Side-chain swaps in a minibinder against a PIN domain

The target is a PIN domain from Thermoprotei: MRVILDTSFLLPFLGIRTDEPVMKALPRLRGHELYYSELSVLEALWKIVKVVSPDGVEVVLRGLSEVRGHMRRAEVDEGAVKAALELYRLGHRDLIDGLLYGTALSHGFKLLTIDRTLTDFVRGKGYPDVFIGPDEL

The starting minibinder, our first parent, is: MKILKLSKKDKKKIKKELKKLDKDAPLLEAKEVFMYLASEALPGDYTPEEDQQMGKMAVKAEEQFLKDNQ

Modelled complex:
């Protein structure tokens, strides 16, 4: 499958531990064509910016090099922006999540996530279901 | 903040699993495999500092793995 990772699934590759369901699913990523967004990189950096140490910076830089060597960068296009702004107007206020959803929709990717708030909202509004969970990999 | 410490038993188990890795693996390098196995050995809630400490431990383990396979 062509799969774009949400931020949680990108974190381990940046050297940042995250929730157990994500950590357990990592071996299942093998055999898929993996995509990431610079938006997820920004969001990951915001999670650690207050606590990052000098050697932690080096860990993140090594992880970025790994991500860029093994995954393809997905661009946020006009279709992604349209979807994100529509979801925002309808009540989904997390703009980064909306842009990731819109990126998956416009490129024909599956969006790998465990975020029930996003998935329930999108499905409840009748938007295309592009989601996969770790159990569907 | 707690200091993440692997038991001697867990360290040996993880080292054994890392020795099975191909240094040229296309995905899930020694760092990610270390983090997966160590997270399983040290379950529970982590602070952001502890999540980063795990990554630092994983990088050190990966560096040792690469040296051992030169």
């Amino acid at each position: 499958m062509r799969v774009i990772l949400d931020t949680s699934f990108l974190l381990p590759f940046l050297g940042i531990r995250t929730d157990e369901p994500v950590m357990k699913a990592l071996p299942r990523l093998r055999g898929h064509e993996l995509y990431y967004s610079e938006l997820s990189v920004l969001e990951a950096l915001w999670k650690i910016v207050k606590v990052v140490s000098p050697d932690g910076v080096e860990v993140v830089l090594r992880g970025l090099s790994e991500v860029r060597g093994h995954m393809r960068r997905a661009e946020v296009d006009e279709g992604a922006v349209k979807a994100a702004l529509e979801l925002y107007r309808l009540g989904h206020r997390d703009l980064i999540d909306g842009l990731l959803y819109g990126t998956a929709l416009s490129h024909g990717f599956k969006l790998l996530t465990i975020d029930r708030t996003l998935t329930d909202f999108v499905r409840g509004k009748g938007y295309p279901d592009v989601f996969i969970g770790p159990d569907e990999l | 903040m707690k200091i993440l410490k692997l038991s001697k038993k867990d360290k040996k188990k993880i080292k054994k699993e890392l020795k099975k890795l191909d240094k040229d693996a296309p995905l899930l390098e020694a760092k990610e495999v270390f983090m997966y196995l160590a997270s399983e050995a040290l379950p529970g809630d982590y602070t952001p500092e502890e999540d980063q400490q795990m990554g630092k431990m994983a990088v050190k383990a990966e560096e040792q793995f690469l040296k051992d396979n030169q």

Every structure and outcome here is computed, and none comes from a measurement.

Would p.Pro26Asn make the binder worse or better at binding the target? Far worse, the prediction says. In the parent, Pro26 sits in a loop and hydrogen-bonds through its backbone to the target's His70. The variant has no reliable modelled placement, perhaps because proline's rigid ring helps shape that loop.

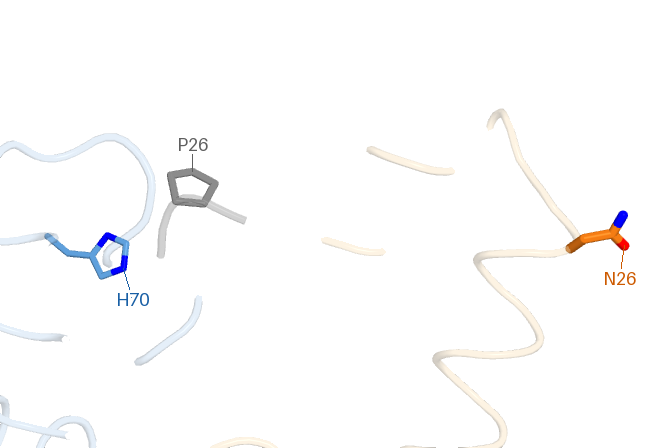
The p.Pro26Asn swap laid onto the parent's pose, with the old side chain gray, the new one orange and target His70 blue. Throughout, dashed lines are the polar contacts of just the one model drawn; some don't hold up in repeat predictions, and the text doesn't count them.

Does p.Asp51Glu make the binder stickier? No, it is predicted to be much less sticky. Asp51, in helix 3, holds the target's Arg17 through a salt bridge, close packing and a hydrogen bond between backbones. Glutamate keeps the charge, yet the pose becomes uncertain, suggesting that side-chain length matters here.

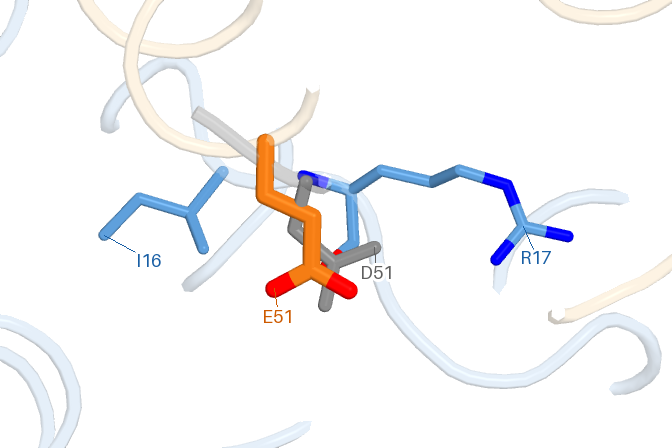
The p.Asp51Glu swap on the parent's pose, with target Ile16 and Arg17.

Does the p.Glu49Trp variant gain or lose affinity? It loses a great deal of predicted affinity. Glu49 of helix 3 rests against the target's Val51. Tryptophan yields no dependable complex, possibly because this spot prefers a flexible, charged residue to a hydrophobic one.

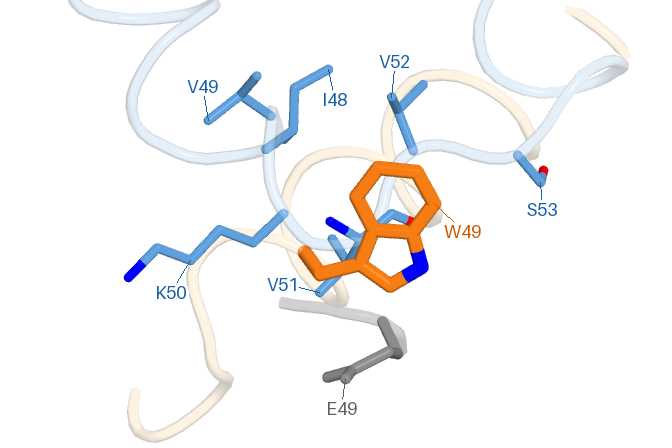
The p.Glu49Trp swap on the parent's pose, with target Ile48 through Ser53.

Is binding better after p.Glu62Ala, or not? Not better: it is computed to be far worse, with no trustworthy pose. The binder's Glu62, in helix 3, makes no lasting contact with the target in the parent, so the contacts do not explain this loss.

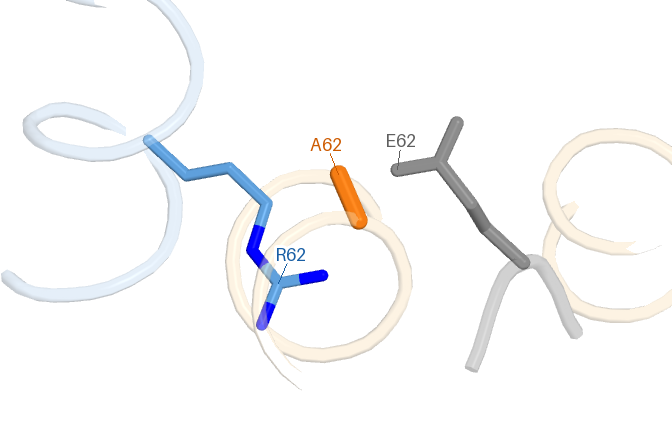
The p.Glu62Ala swap on the parent's pose, with target Arg62.

True or false: p.Leu28Glu makes a weaker binder? True, much weaker in the prediction. Leu28 of helix 2 nestles among the target's Phe13, Leu26, Pro27 and Arg30. Burying a carboxylate in such largely nonpolar surroundings is costly, which may be why the variant finds no clear position.

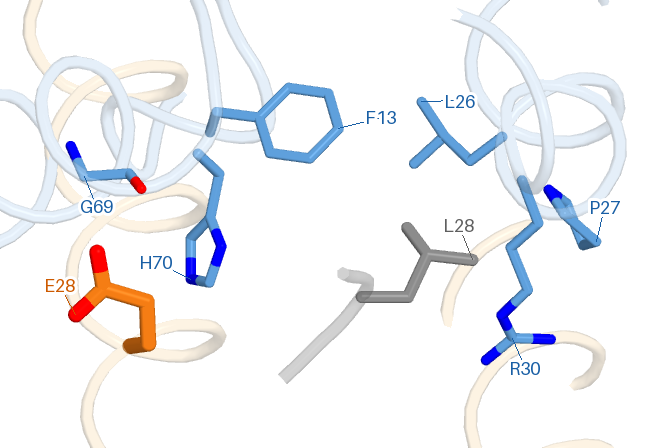
The p.Leu28Glu swap on the parent's pose, with target Phe13, Leu26, Pro27 and Arg30.

Good or bad for binding: p.Tyr46Gln? Very bad, as modelled. The binder's loop residue Tyr46 lies against the target's Arg17. An aromatic ring offers arginine a broad, flat surface, and losing it could account for the variant's unsettled pose.

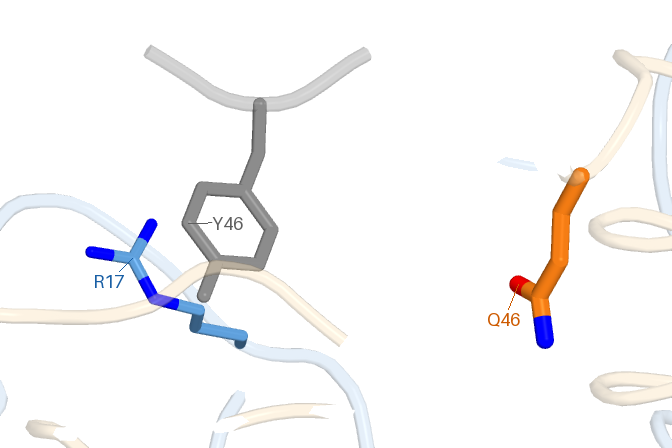
The p.Tyr46Gln swap on the parent's pose, with target Arg17.

Would p.Glu29His make binding worse or better? The predicted answer is far worse. Glu29, in helix 2, hydrogen-bonds to the target's His70 and touches the target's like-charged Glu66. Histidine should ease that repulsion, but no convincing complex emerges, so the glutamate seems to give more than it costs.

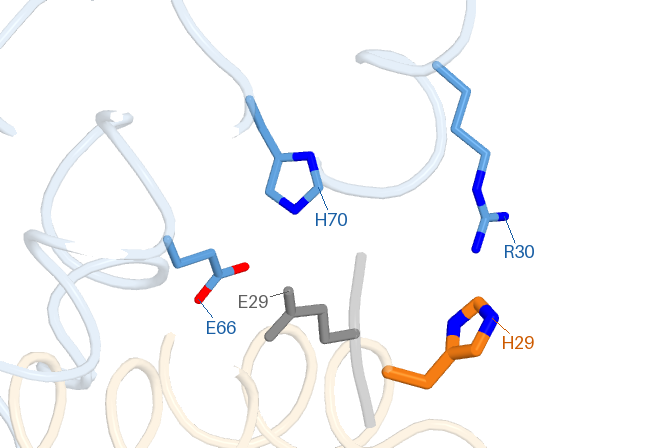
The p.Glu29His swap on the parent's pose, with target Arg30, Glu66 and His70.

Is the binder stickier with p.Gln52Ser? No, it is expected to be far less sticky. Gln52 reaches from helix 3 to the target's Val52 and Gly56. Serine is probably too short to do the same, though the variant's placement is too doubtful to tell.

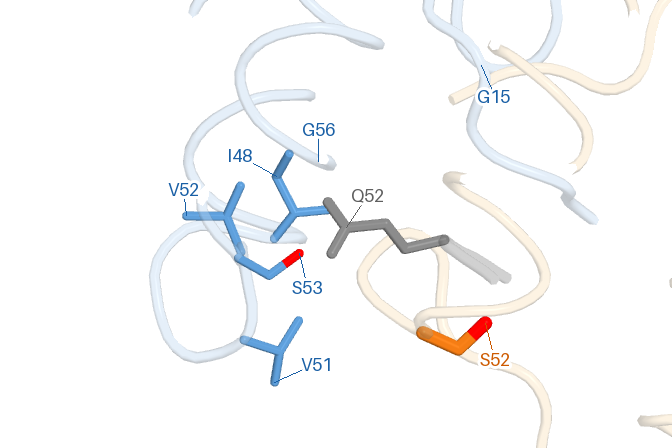
The p.Gln52Ser swap on the parent's pose, with target Val51, Val52 and Gly56.

Does p.Lys31Glu bring a gain or a loss of affinity? A large predicted loss. Lys31 of helix 2 forms a salt bridge with the target's Glu66 and a hydrogen bond to the backbone of the target's Phe13. Reversing the charge likely turns attraction into repulsion, and the complex is no longer well defined.

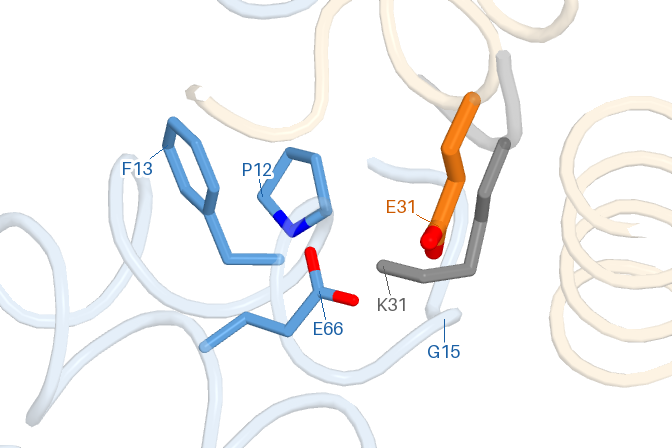
The p.Lys31Glu swap, with target Pro12, Phe13, Gly15 and Glu66.

Is binding better after p.Met35Leu? No, it is predicted to be worse, though by less than in the preceding trials. Met35, in helix 2, fits among the target's Pro12, Gly15, Ile16, Arg17 and Met23. Leucine is also hydrophobic but leaves the pose in doubt, perhaps because its shorter, branched chain cannot follow the same path.

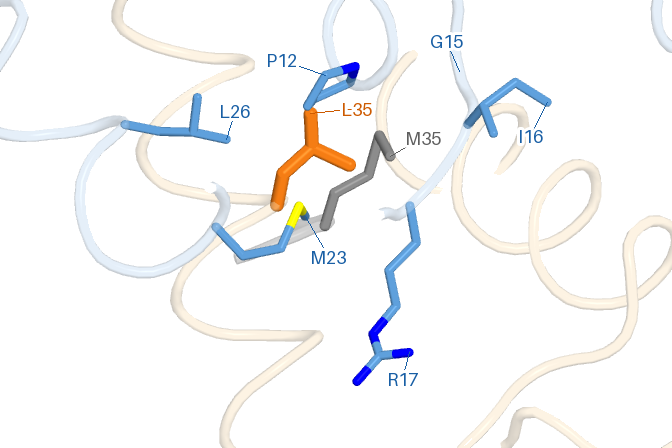
The p.Met35Leu swap, with target Pro12, Gly15, Ile16, Arg17 and Met23.

True or false: p.Glu49Ile weakens binding? True, and the computed drop is large. Isoleucine might seem a natural partner for the target's Val51, which the binder's Glu49 touches, but no credible pose results. Since tryptophan also fails here, lost charge or polarity is a likelier cause than bulk alone.

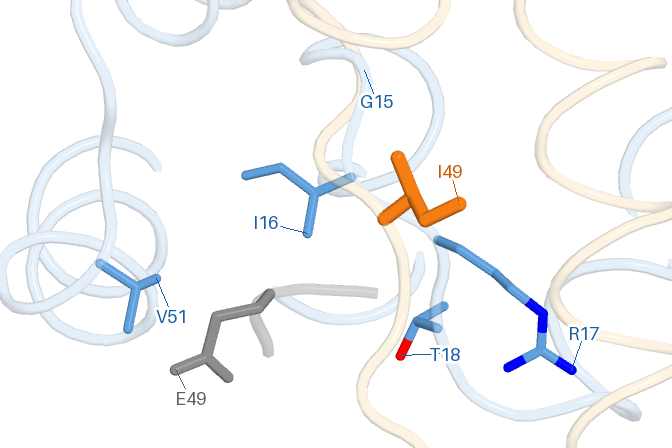
The p.Glu49Ile swap on the parent's pose, with target Ile16, Arg17 and Val51.

Good or bad for binding: p.Asp51Leu? Bad, by a wide predicted margin. Leucine cannot replace the salt bridge from the binder's Asp51 to the target's Arg17, and the variant cannot be placed with confidence. Together with the glutamate result, this suggests a need for both negative charge and short reach.

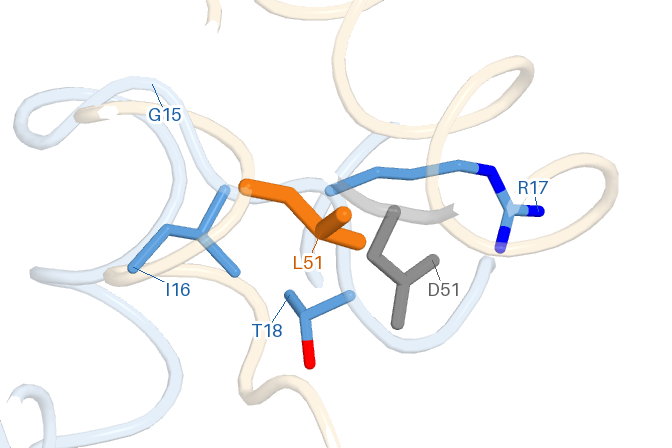
The p.Asp51Leu swap on the parent's pose, with target Gly15 through Thr18.

Would p.Glu32Met make the binder, so far unchanged, worse or better? Far better in the prediction, and this variant becomes the parent. Glu32 of helix 2 leans on the target's Phe13 while sitting near the negative charge of the target's Glu66. Methionine keeps the Phe13 contact and also reaches the target's Leu26 and Leu29, so it plausibly both relieves repulsion and covers a hydrophobic patch.

Other contacts shift too. The binder's Leu28, Lys31 and Pro48 now press against the target's Glu66, Phe13 and Val51, respectively. Binder Pro26 loses its hydrogen bond to target His70, and binder Leu27 lets go of target Phe13 and Leu29.

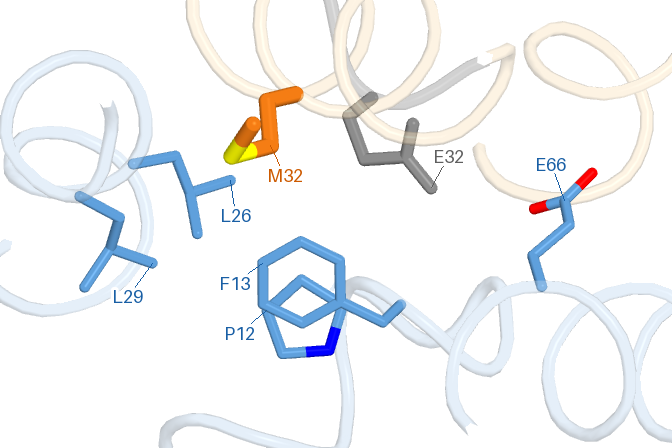
The p.Glu32Met swap, with target Phe13, Leu26, Leu29 and Glu66.

Does p.Glu29Gln make the new parent stickier? No, it is modelled as much less sticky, with an uncertain pose. In this parent, Glu29 only grazes the target's Arg30, too light a contact to explain the drop. With histidine and glutamine both failing, the negative charge may be what counts.

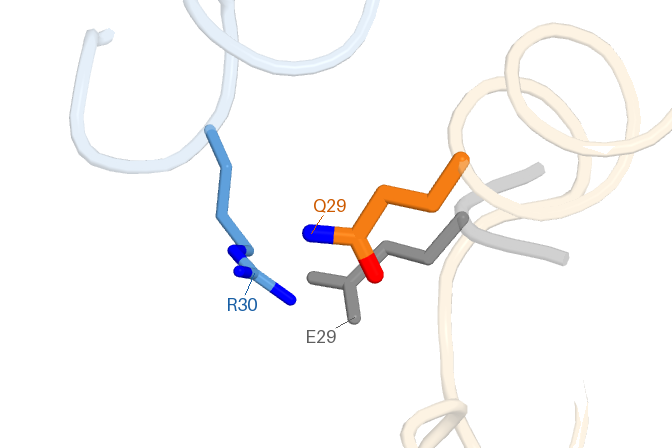
The p.Glu29Gln swap on the parent's pose, with target Arg30.

Does the p.Leu28Val variant gain or lose affinity? Neither: predicted affinity is about the same, and the parent stays. Leu28 of helix 2 now meets the target's Phe13, Glu66 and His70. Valine keeps Phe13 and His70 but drops Glu66, while the binder's Met35 picks up the target's Gly15. Set beside the glutamate result in the earlier parent, this suggests that nonpolar character matters more than exact size.

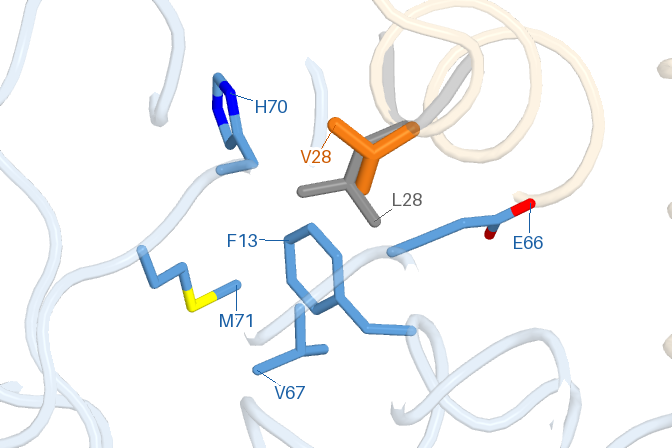
The p.Leu28Val swap, with target Phe13, Glu66 and His70.

Is binding better after p.Tyr36Pro, or not? Better, according to the prediction, and the swap joins Met32 in the parent. Tyr36, in helix 2, contacts the target's Lys24 and Pro27, whereas proline contacts the target's Leu26 and Pro27. The binder's Leu27, Met32 and Met35 also gain contacts with the target's Glu66, Arg30 and Gly15, respectively. Proline often disrupts helices, but here its compact ring may let the surfaces sit closer together.

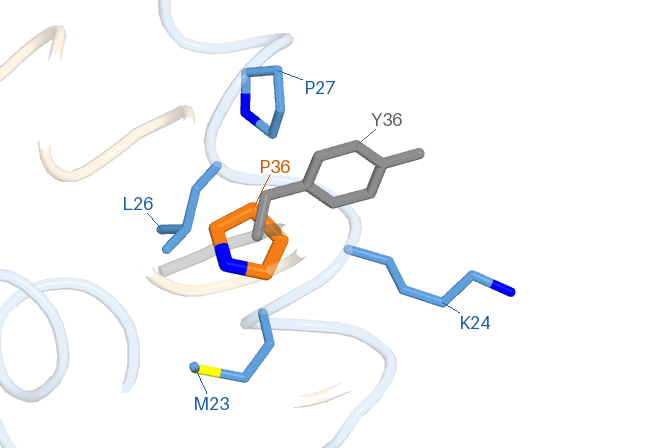
The p.Tyr36Pro swap, with target Met23, Lys24, Leu26 and Pro27.

Good or bad for binding: p.Met54Phe? Good, as computed, and the swap is kept. Both side chains lie against the target's Arg17 from helix 3, but an aromatic face may suit arginine's flat, positive end better. The binder's Asp51 gains a backbone hydrogen bond with that arginine while its Leu42 loses one, and binder Lys56 gains a hydrogen bond to target Ser53.

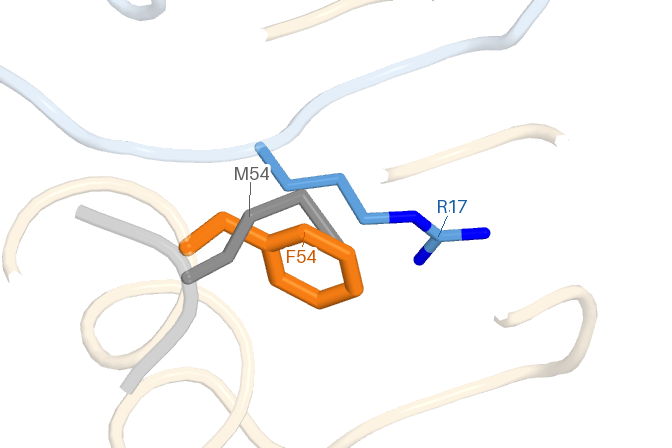
The p.Met54Phe swap, with target Arg17.

The best design overall is p.Glu32Met + p.Tyr36Pro + p.Met54Phe, predicted to bind far better than the start through a confidently modelled interface. Its sequence is: MKILKLSKKDKKKIKKELKKLDKDAPLLEAKMVFMPLASEALPGDYTPEEDQQFGKMAVKAEEQFLKDNQ

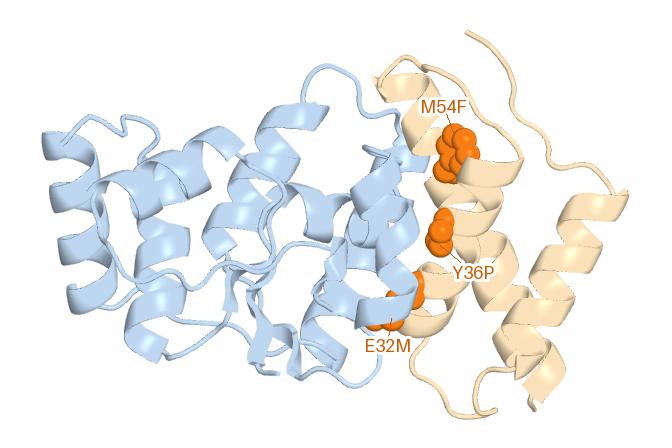
The final complex, with the target pale blue, the binder pale orange and the side chains that differ from the start as orange spheres.

What does this target want from a binder? The predictions favor nonpolar side chains on helix 2, facing the patch around the target's Phe13 and Leu26. On the binder, that means leucine or valine at 28, methionine at 32, methionine over leucine at 35 and compact proline over tyrosine at 36. Beside them, a positive Lys31 pairs with the target's Glu66.

Around the target's Arg17, the predictions favor a short acid at binder position 51, accompanied by aromatic rings at 46 and 54. Elsewhere in the binder they favor keeping Pro26, the long polar Gln52 and the glutamates at 29, 49 and 62. Glu29 forms a salt bridge with the target's Arg30 in the final model, while the value of Glu62 remains unexplained.

The binder changes to avoid, on these predictions, are negative charge at 28, 31 or 32, hydrophobic replacements at 49 or 51, a longer acid at 51 and a short side chain at 52. Even a conservative swap can be costly here, and a residue with little visible contact is not necessarily free to change.